Researcher: The target is a nitroreductase family protein from Spirochaetales: MNSFIQLILNRRTCRAFSEKDVCESDVKQILDCALSSPSGMNLQTWSFIAIMNREKIQQLAQAVKKALNRDENYNMYNPSVLILTTNDKESRFREVDNACAMENIYLSCEALGLGCVWINQLKDCYDVPEVRKILTELGVPENHGVYGSAAIGYKLQESSPKQIKATYKIVK

The starting design is a 63-residue minibinder: GLPEPTPKDIETLEKMREHYRRRVAAKAAGLPPPPFEDPEGDPDFDEAELAHYIATIAKALGR

Here is the predicted structure of the unmutated complex.
């Protein structure tokens, strides 16, 4: 089996990250993979903001926790890096395009031996005033929402095999 | 292989182990499991994942 296909098949969400920091060169490779994703009509109205400062990640996580009344321990799994995927709120492709980018972030993390989990709460609260203030300070355009975020770090766990629940049919 | 965990990394593993134990207990009792922070992409968790966390922590502690 092709090693790239095996990588796709083996990729699993990771929810436990080491305190070890991911280096900037790995983050740049992940961002390059995200930018190379297909988009509707090739419009590429998205943007990507990688946050490598743990204090800023936790500031954002605490604002989201408050906005959505999440559990006291909510911290987005305390990752080394959080990549925000944003898009024009008026784009009809905003969620589909950013899902494509998120999958490339997942796959590039796996290729680099890094763990990744999709954090989706910002989709529900990116315009709550305190959340939006932090997003603006991080460089998110005012006309953008956040349509997927990747929490990234060195893995503390080995994943179990994926349990496949769906099937396919080949028509000849 | 996974890197040798620091004391802080062991604390992270213990938090996740307790979360998974709560999920197993809730499933056995027919109750809603405690939510993940990432409600989408929820993995199929079972006793195998819990056993993995227990083994990882025991290895890190030299036991």
């Amino acid at each position: 089996m092709n090693s790239f296909i095996q990588l796709i098949l083996n990729r699993r969400t990771c929810r436990a990250f080491s305190e070890k920091d991911v280096c900037e060169s790995d983050v740049k490779q992940i961002l390059d993979c995200a930018l190379s994703s297909p988009s509707g009509m090739n419009l590429q109205t998205w943007s990507f903001i990688a946050i490598m400062n743990r204090e800023k990640i936790q500031q954002l996580a605490q604002a989201v926790k408050k906005a959505l009344n999440r559990d006291e321990n909510y911290n987005m799994y305390n990752p080394s890096v959080l990549i925000l995927t944003t898009n024009d709120k008026e784009s009809r492709f905003r969620e589909v395009d950013n899902a494509c980018a998120m999958e490339n972030i997942y796959l590039s993390c796996e290729a680099l031996g890094l763990g990744c989990v999709w954090i989706n709460q910002l989709k529900d609260c990116y315009d709550v005033p305190e959340v939006r203030k932090i997003l603006t300070e991080l460089g998110v355009p005012e006309n953008h929402g956040v349509y997927g975020s990747a929490a990234i770090g060195y893995k503390l766990q080995e994943s179990s095999p994926k349990q496949i629940k769906a099937t396919y049919k080949i028509v000849k | 292989g996974l890197p040798e965990p620091t004391p802080k990394d062991i604390e992270t593993l213990e938090k996740m182990r307790e979360h998974y134990r709560r999920r197993v207990a809730a499933k056995a009792a027919g109750l809603p499991p405690p939510p993940f922070e990432d409600p989408e992409g929820d993995p199929d968790f079972d006793e195998a994942e819990l056993a993995h966390y227990i083994a990882t922590i025991a290895k890190a502690l030299g036991r």

How does it sit?

Modeller: The binder's opening loop and first helix lie against the target's Ala16, Ser18, Glu19 and Lys155 to Glu158. Its middle loop reaches target Arg70, Tyr74 to Tyr77 and Asn120, and its second helix meets target Gln157 and Ser160. Every structure and binding effect here is computed, not measured.

Researcher: How does the binder swap Phe45→Glu change binding?

Modeller: It boosts predicted binding greatly, and this mutant becomes the parent sequence. Phe45, in the second helix, has no lasting contact. Glutamate forms a salt bridge with target Arg12 and a hydrogen bond to the target's Gln163 backbone, so an acid seems to suit this basic area. The pose also shifts, bringing binder Tyr20, Pro39 and Glu40 to target Arg15, Trp118 and Arg11, respectively.

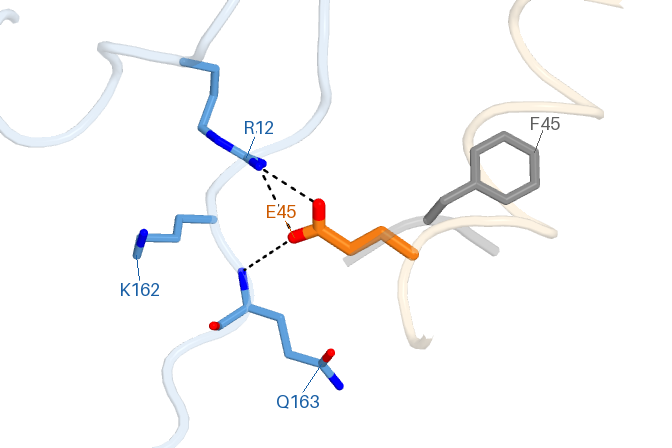
Phe45→Glu near target Arg12, Lys162 and Gln163, with the old side chain gray, the new one orange and target residues blue. The close-ups each come from a single predicted structure, whose polar contacts are dashed; a bond that most other predictions lack is treated as absent in the text.

Researcher: What do you predict for Thr6→Glu with Glu37→Arg?

Modeller: Probably weaker engagement. Binder position 6 loses its hydrogen bond to target Glu19, perhaps through repulsion between acids. In the middle loop, Arg37 still lies against target Tyr74 and Tyr77, but trades glutamate's bonds to the target's Asn75 to Tyr77 backbone for one at Asn73. Either swap could be responsible.

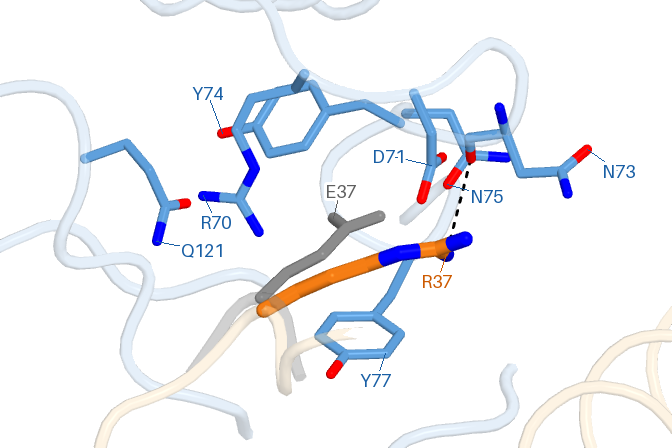
Glu37→Arg beside target Asn73, Tyr74, Tyr77 and Gln121.

Researcher: Does Tyr20→Arg with Glu37→Asp leave binding unchanged?

Modeller: No, predicted binding falls sharply, and the mutant has no reliable placement. Binder Tyr20, in the first helix, hydrogen-bonds to target Arg15, which an arginine might repel. Asp37 keeps its charge with a shorter reach. This pair cannot separate the two effects.

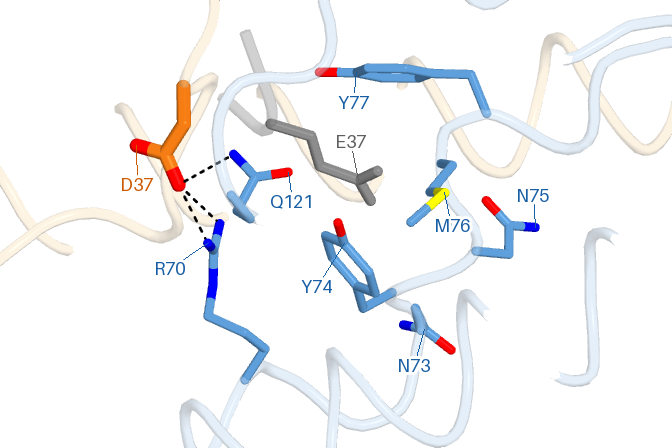
Glu37→Asp beside target Tyr74, Asn75, Met76 and Tyr77.

Researcher: What do Asp9→Ser and Asp44→Leu do?

Modeller: They severely erode predicted binding, leaving the pose uncertain. In the parent sequence, Asp9 hydrogen-bonds to target Ser18 and the Glu19 backbone, while Asp44 pairs with target Lys165. Leucine cannot make that salt bridge, which may contribute.

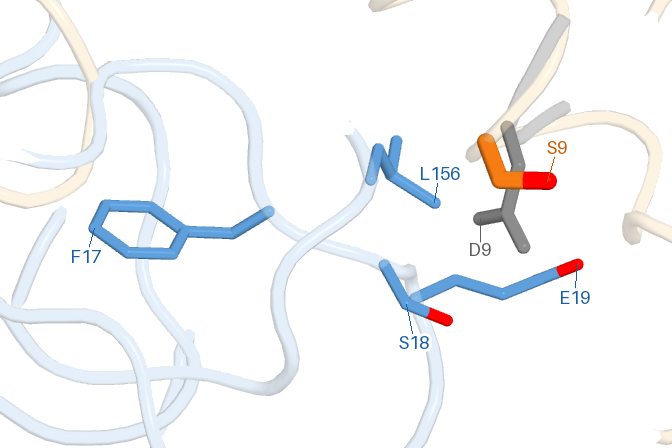
Asp9→Ser laid onto the parent sequence's pose, near target Ser18, Glu19 and Leu156.

Researcher: What should follow from Lys8→Arg, Asp9→Arg, Asp42→Leu and Glu45→Met?

Modeller: Probably far weaker engagement, with no dependable pose. Binder positions 8 and 9 both neighbour target Glu19, but any attraction from the arginines is not enough. Removing Asp42 and Glu45 forfeits salt bridges to target Lys165 and Arg12, a plausible cost.

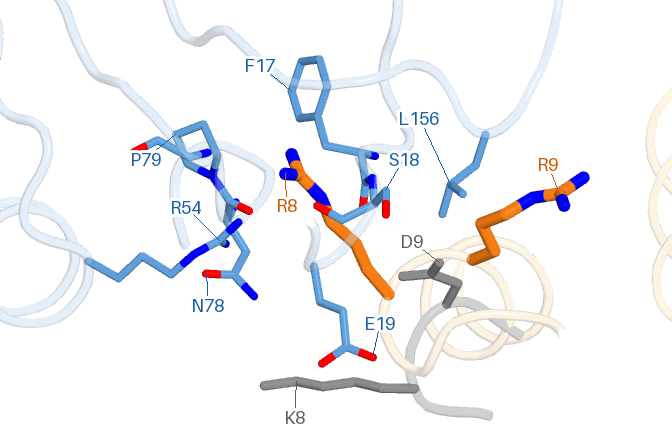
Asp9→Arg and Lys8→Arg laid onto the parent sequence's pose, near target Ser18, Glu19 and Leu156.

Researcher: Is binding the same with Pro3→Lys, Leu13→Glu, Asp44→Glu and Glu45→Ala?

Modeller: No, it is predicted to drop steeply, and the binder finds no clear position. Binder Pro3 only grazes target Lys155, and position 44 stays acidic. The likelier costs are replacing Leu13's hydrophobic contact on target Leu156 with a charge, and removing the partner of target Arg12, though neither is isolated.

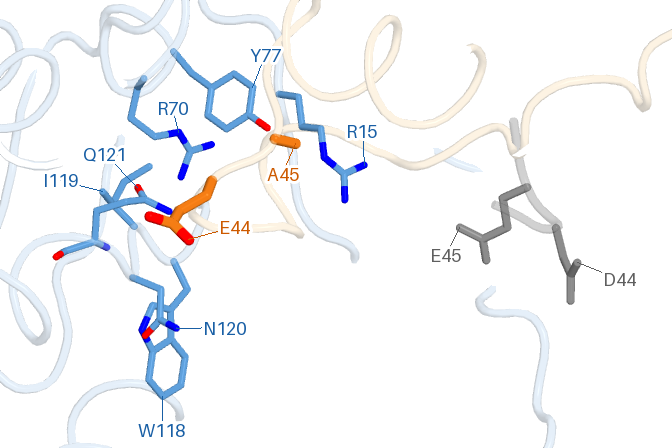
Asp44→Glu and Glu45→Ala laid onto the parent sequence's pose, with target Arg15, Arg70, Tyr77 and Trp118.

Researcher: How do Leu13→Tyr, Met16→Lys, Phe36→Leu and Glu37→Leu affect binding?

Modeller: They greatly weaken modelled binding, and no trustworthy pose emerges. Binder Met16 and Phe36 both rest against target Arg15, so the swaps may bring a like charge near it while removing an aromatic neighbour. Leu37 cannot hydrogen-bond through its side chain, and Tyr13 adds bulk by target Leu156. Any of these could matter.

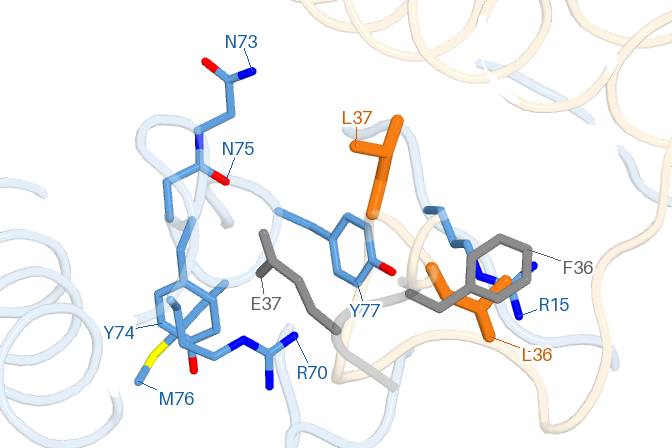
Glu37→Leu and Phe36→Leu laid onto the parent sequence's pose, near target Arg15, Arg70, Tyr74 and Tyr77.

Researcher: What is your prediction for Leu2→Phe?

Modeller: Probably no real change in engagement, so the parent sequence stays. Both side chains lie along target Lys155 to Glu158. That stretch apparently accepts a ring without rewarding it.

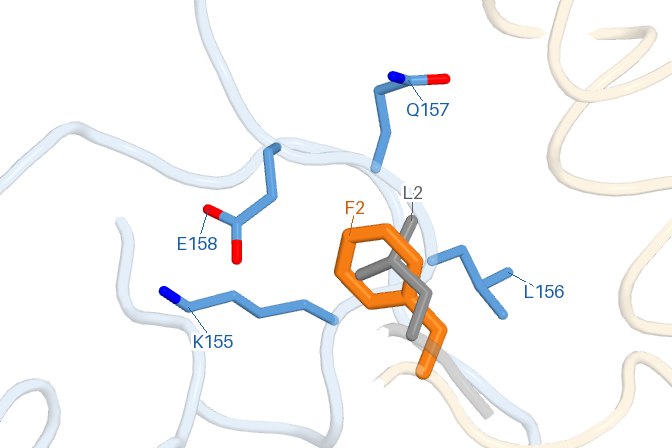
Leu2→Phe along target Lys155, Leu156, Gln157 and Glu158.

Researcher: Do Asp9→Thr, Phe36→Leu, Asp44→Pro and Tyr53→Arg leave binding as it is?

Modeller: No, computed binding goes far down, with the placement unresolved. The swaps disturb binder contacts at target Ser18, Arg15 and Lys165, and remove the Tyr53 ring from target Ala16 and Gln157. Proline could also distort the binder's second helix. No single cause stands out.

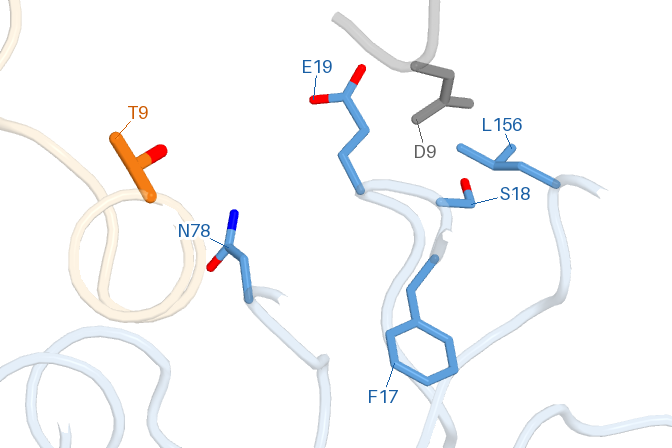
Asp9→Thr laid onto the parent sequence's pose, near target Ser18, Glu19 and Leu156.

Researcher: What does Glu37→Trp do?

Modeller: It leaves predicted binding about as is, and is not kept. Tryptophan spreads across target Asn73 to Tyr77, and the binder backbone still bonds to target Tyr77 and Gln121. The wider contact may offset losing glutamate's hydrogen bonds, along with those from binder Phe36 to target Arg70 and binder Glu45 to target Gln163.

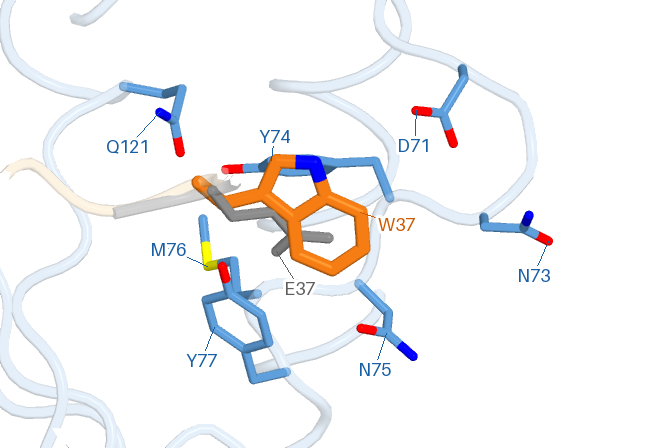
Glu37→Trp beside target Asn73, Tyr74, Met76 and Tyr77.

Researcher: What do you expect from Leu2→Asp, Glu37→Asp, Glu40→Gln and His52→Leu?

Modeller: Probably much the same engagement, and the parent sequence stands. Binder Asp2 lets go of the target, and Gln40 gives up salt bridges to target Arg11, Arg12 and Lys162. Leu52 settles against target Ser160, which histidine only brushes. The contacts don't explain why the losses cost so little. Asp37 keeps most of glutamate's contacts, which casts suspicion on Tyr20→Arg in the earlier pair.

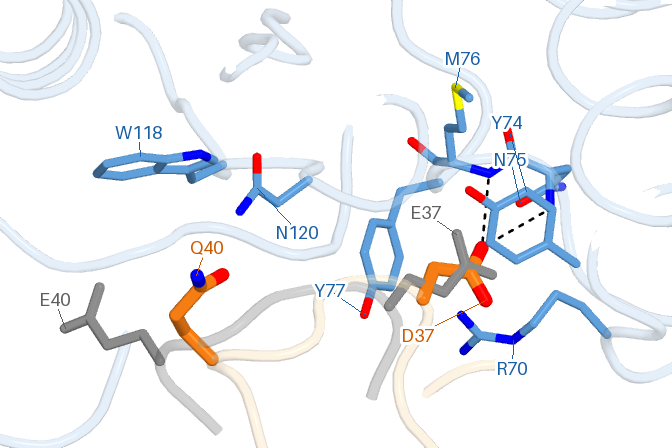
Glu37→Asp and Glu40→Gln, with target Tyr74, Tyr77, Trp118 and Asn120.

Researcher: Does Pro35→Glu with Pro39→Met leave binding unchanged?

Modeller: No, predicted binding goes up, and both middle-loop swaps join the parent sequence. Binder Pro35 hardly reaches target Arg70, whereas glutamate forms a salt bridge with it. Met39 keeps the contact with target Trp118, extends to Asn120 and adds a hydrogen bond between its backbone and Trp118's. Unlike proline, methionine has a backbone NH to donate, which may explain that bond. The credit belongs to the pair.

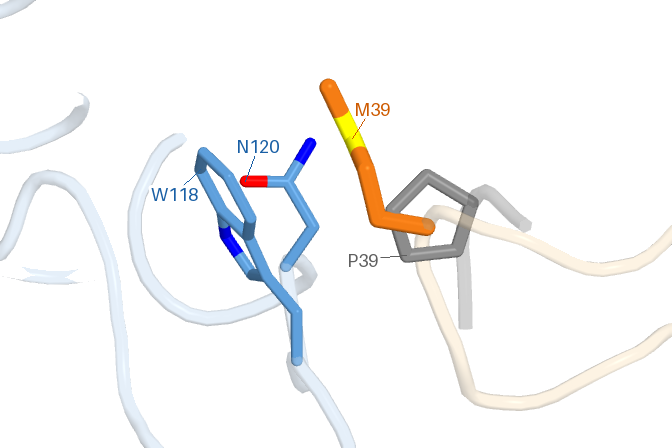
Pro39→Met beside target Trp118 and Asn120.

Researcher: How do Tyr20→Met and Glu45→Lys change binding?

Modeller: They erode it heavily in the prediction, and the binder has no convincing pose. Methionine lacks the hydroxyl that binder Tyr20 offers target Arg15, and Lys45 puts a positive charge where glutamate pairs with target Arg12. Both plausibly hurt.

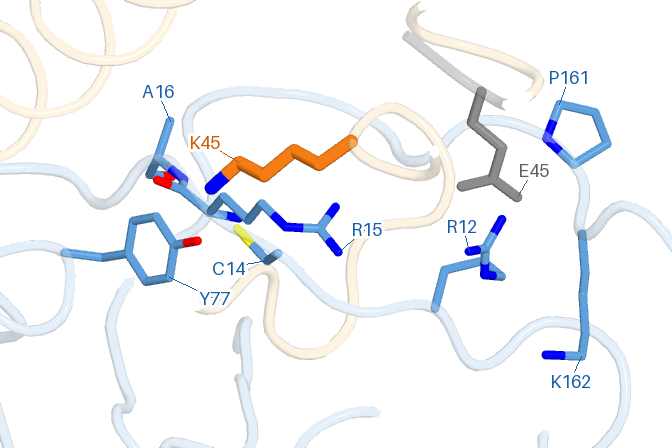
Glu45→Lys laid onto the parent sequence's pose, near target Arg12, Arg15 and Lys162.

Researcher: What is the likely consequence of Leu13→Met with Glu40→Leu?

Modeller: Probably much weaker engagement. Binder Met13 still touches target Leu156. Leu40 leaves target Arg11, Arg12, Thr13 and Lys162 for Trp118 and Asn120. The pose shifts, and binder Tyr20 and Met39 lose their bonds to target Arg15 and Trp118. Since the Gln40 mutant holds up without those salt bridges, lost charge alone is an incomplete explanation. A hydrophobic side chain may pull the loop out of place, although Met13 could contribute.

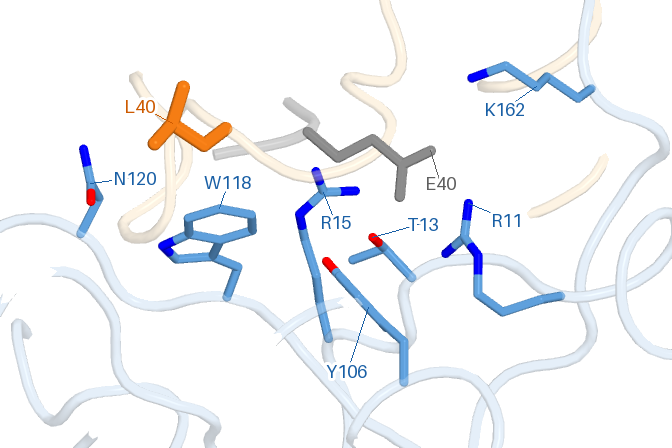
Glu40→Leu among target Arg11, Thr13, Trp118, Asn120 and Lys162.

Researcher: Is binding unchanged with Leu2→Phe, Met16→Gln, Glu37→Trp and His52→Leu?

Modeller: No, modelled binding rises, and all of them enter the parent sequence. Binder Trp37 covers target Asn73 to Tyr77 and now hydrogen-bonds to Asp71. Leu52 trades a hydrogen bond to target Ser160 for contact with Ser159 and Ser160. Gln16 stays against target Arg15 but leaves Tyr77, and Phe2 keeps leucine's contacts. Phe2 and Trp37 are each neutral alone in the earlier parent sequence, so the gain may need the combination or the altered loop.

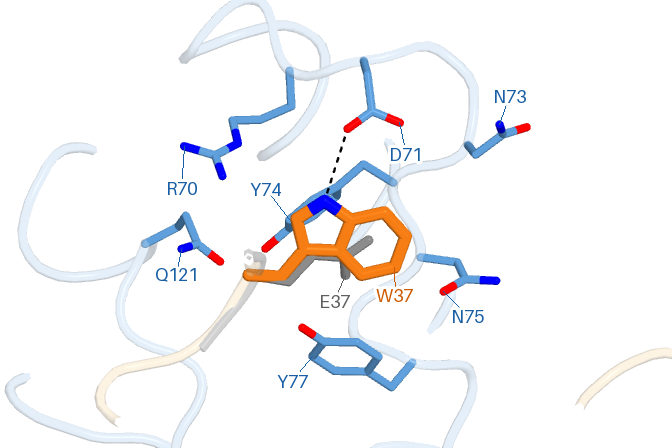
Glu37→Trp beside target Asp71, Asn73, Tyr74 and Tyr77.

Researcher: What do Lys8→Gln and Asp9→Gly do to binding?

Modeller: They leave it about level in the prediction and are not adopted. Both binder residues now only skim target Glu19, and the hydrogen bonds from position 9 disappear. Removing an acid beside Glu19 might compensate. Either way, Asp9 looks dispensable here, so its loss alone may not explain the earlier setbacks.

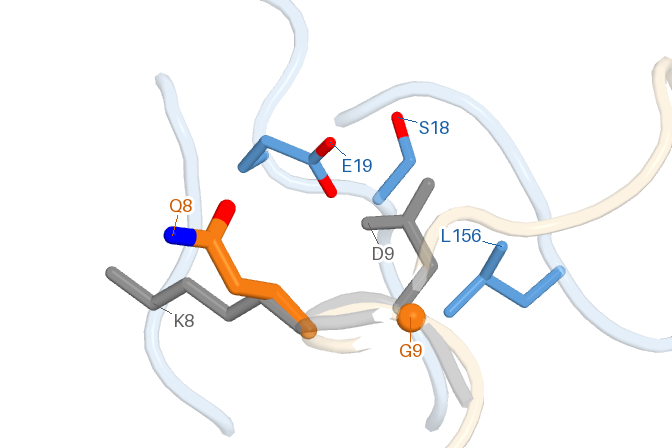
Asp9→Gly and Lys8→Gln near target Ser18, Glu19 and Leu156.

Researcher: What do you predict for Glu49→His?

Modeller: Probably no change in engagement, so Glu49 stays. In the binder's second helix, histidine likewise touches target Ser159 and hydrogen-bonds to the side chain and backbone of Ser160. Hydrogen bonding seems to matter more than charge there.

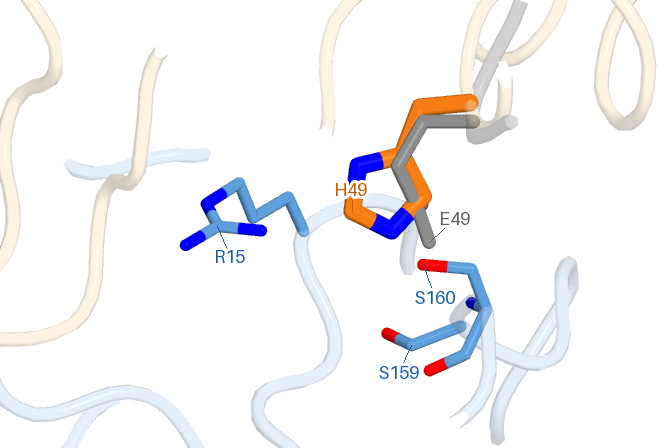
Glu49→His with target Arg15, Ser159 and Ser160.

Researcher: Which design comes out best overall?

Modeller: The one carrying Leu2→Phe, Met16→Gln, Pro35→Glu, Glu37→Trp, Pro39→Met, Phe45→Glu and His52→Leu. It has a confidently modelled interface and is predicted to bind far better than the start: GFPEPTPKDIETLEKQREHYRRRVAAKAAGLPPPEFWDMEGDPDEDEAELALYIATIAKALGR

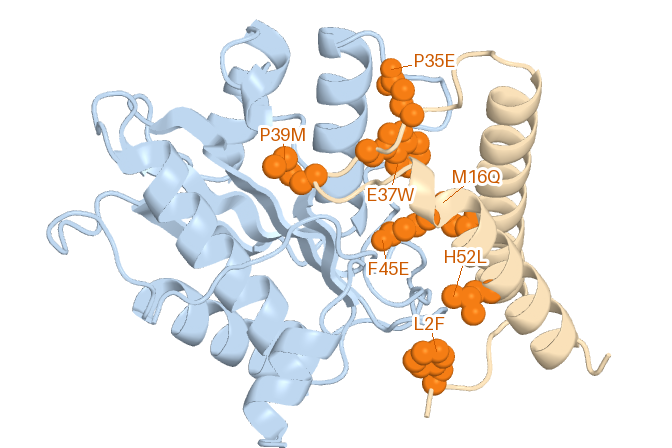
The final complex, with the target pale blue, the binder pale orange and side chains that differ from the start as orange spheres.

Researcher: What does this target want from a binder?

Modeller: The predictions favor acids facing its basic residues. The clearest case is binder Glu45 at target Arg12, supported by Glu40 at Arg11, Arg12 and Lys162, Asp42 and Asp44 at Lys165, Glu35 at Arg70, and Asp38 at Arg15.

They also favor a middle loop that bonds through its backbone, with binder Met39 against target Trp118 and tryptophan or an acid at position 37 beside target Tyr74 to Tyr77. Binder Tyr20 and Phe36 at target Arg15, and Leu13 on target Leu156, look worth keeping, although they only ever change alongside other residues. Binder positions 2, 8, 9 and 49 accept at least some alternatives.

The predictions argue against removing or reversing the charge at binder position 45, putting hydrophobic residues in place of the acids at 40, 42 and 44, or bringing positive charges near target Arg15. Those warnings come from combined swaps, so each remains an inference.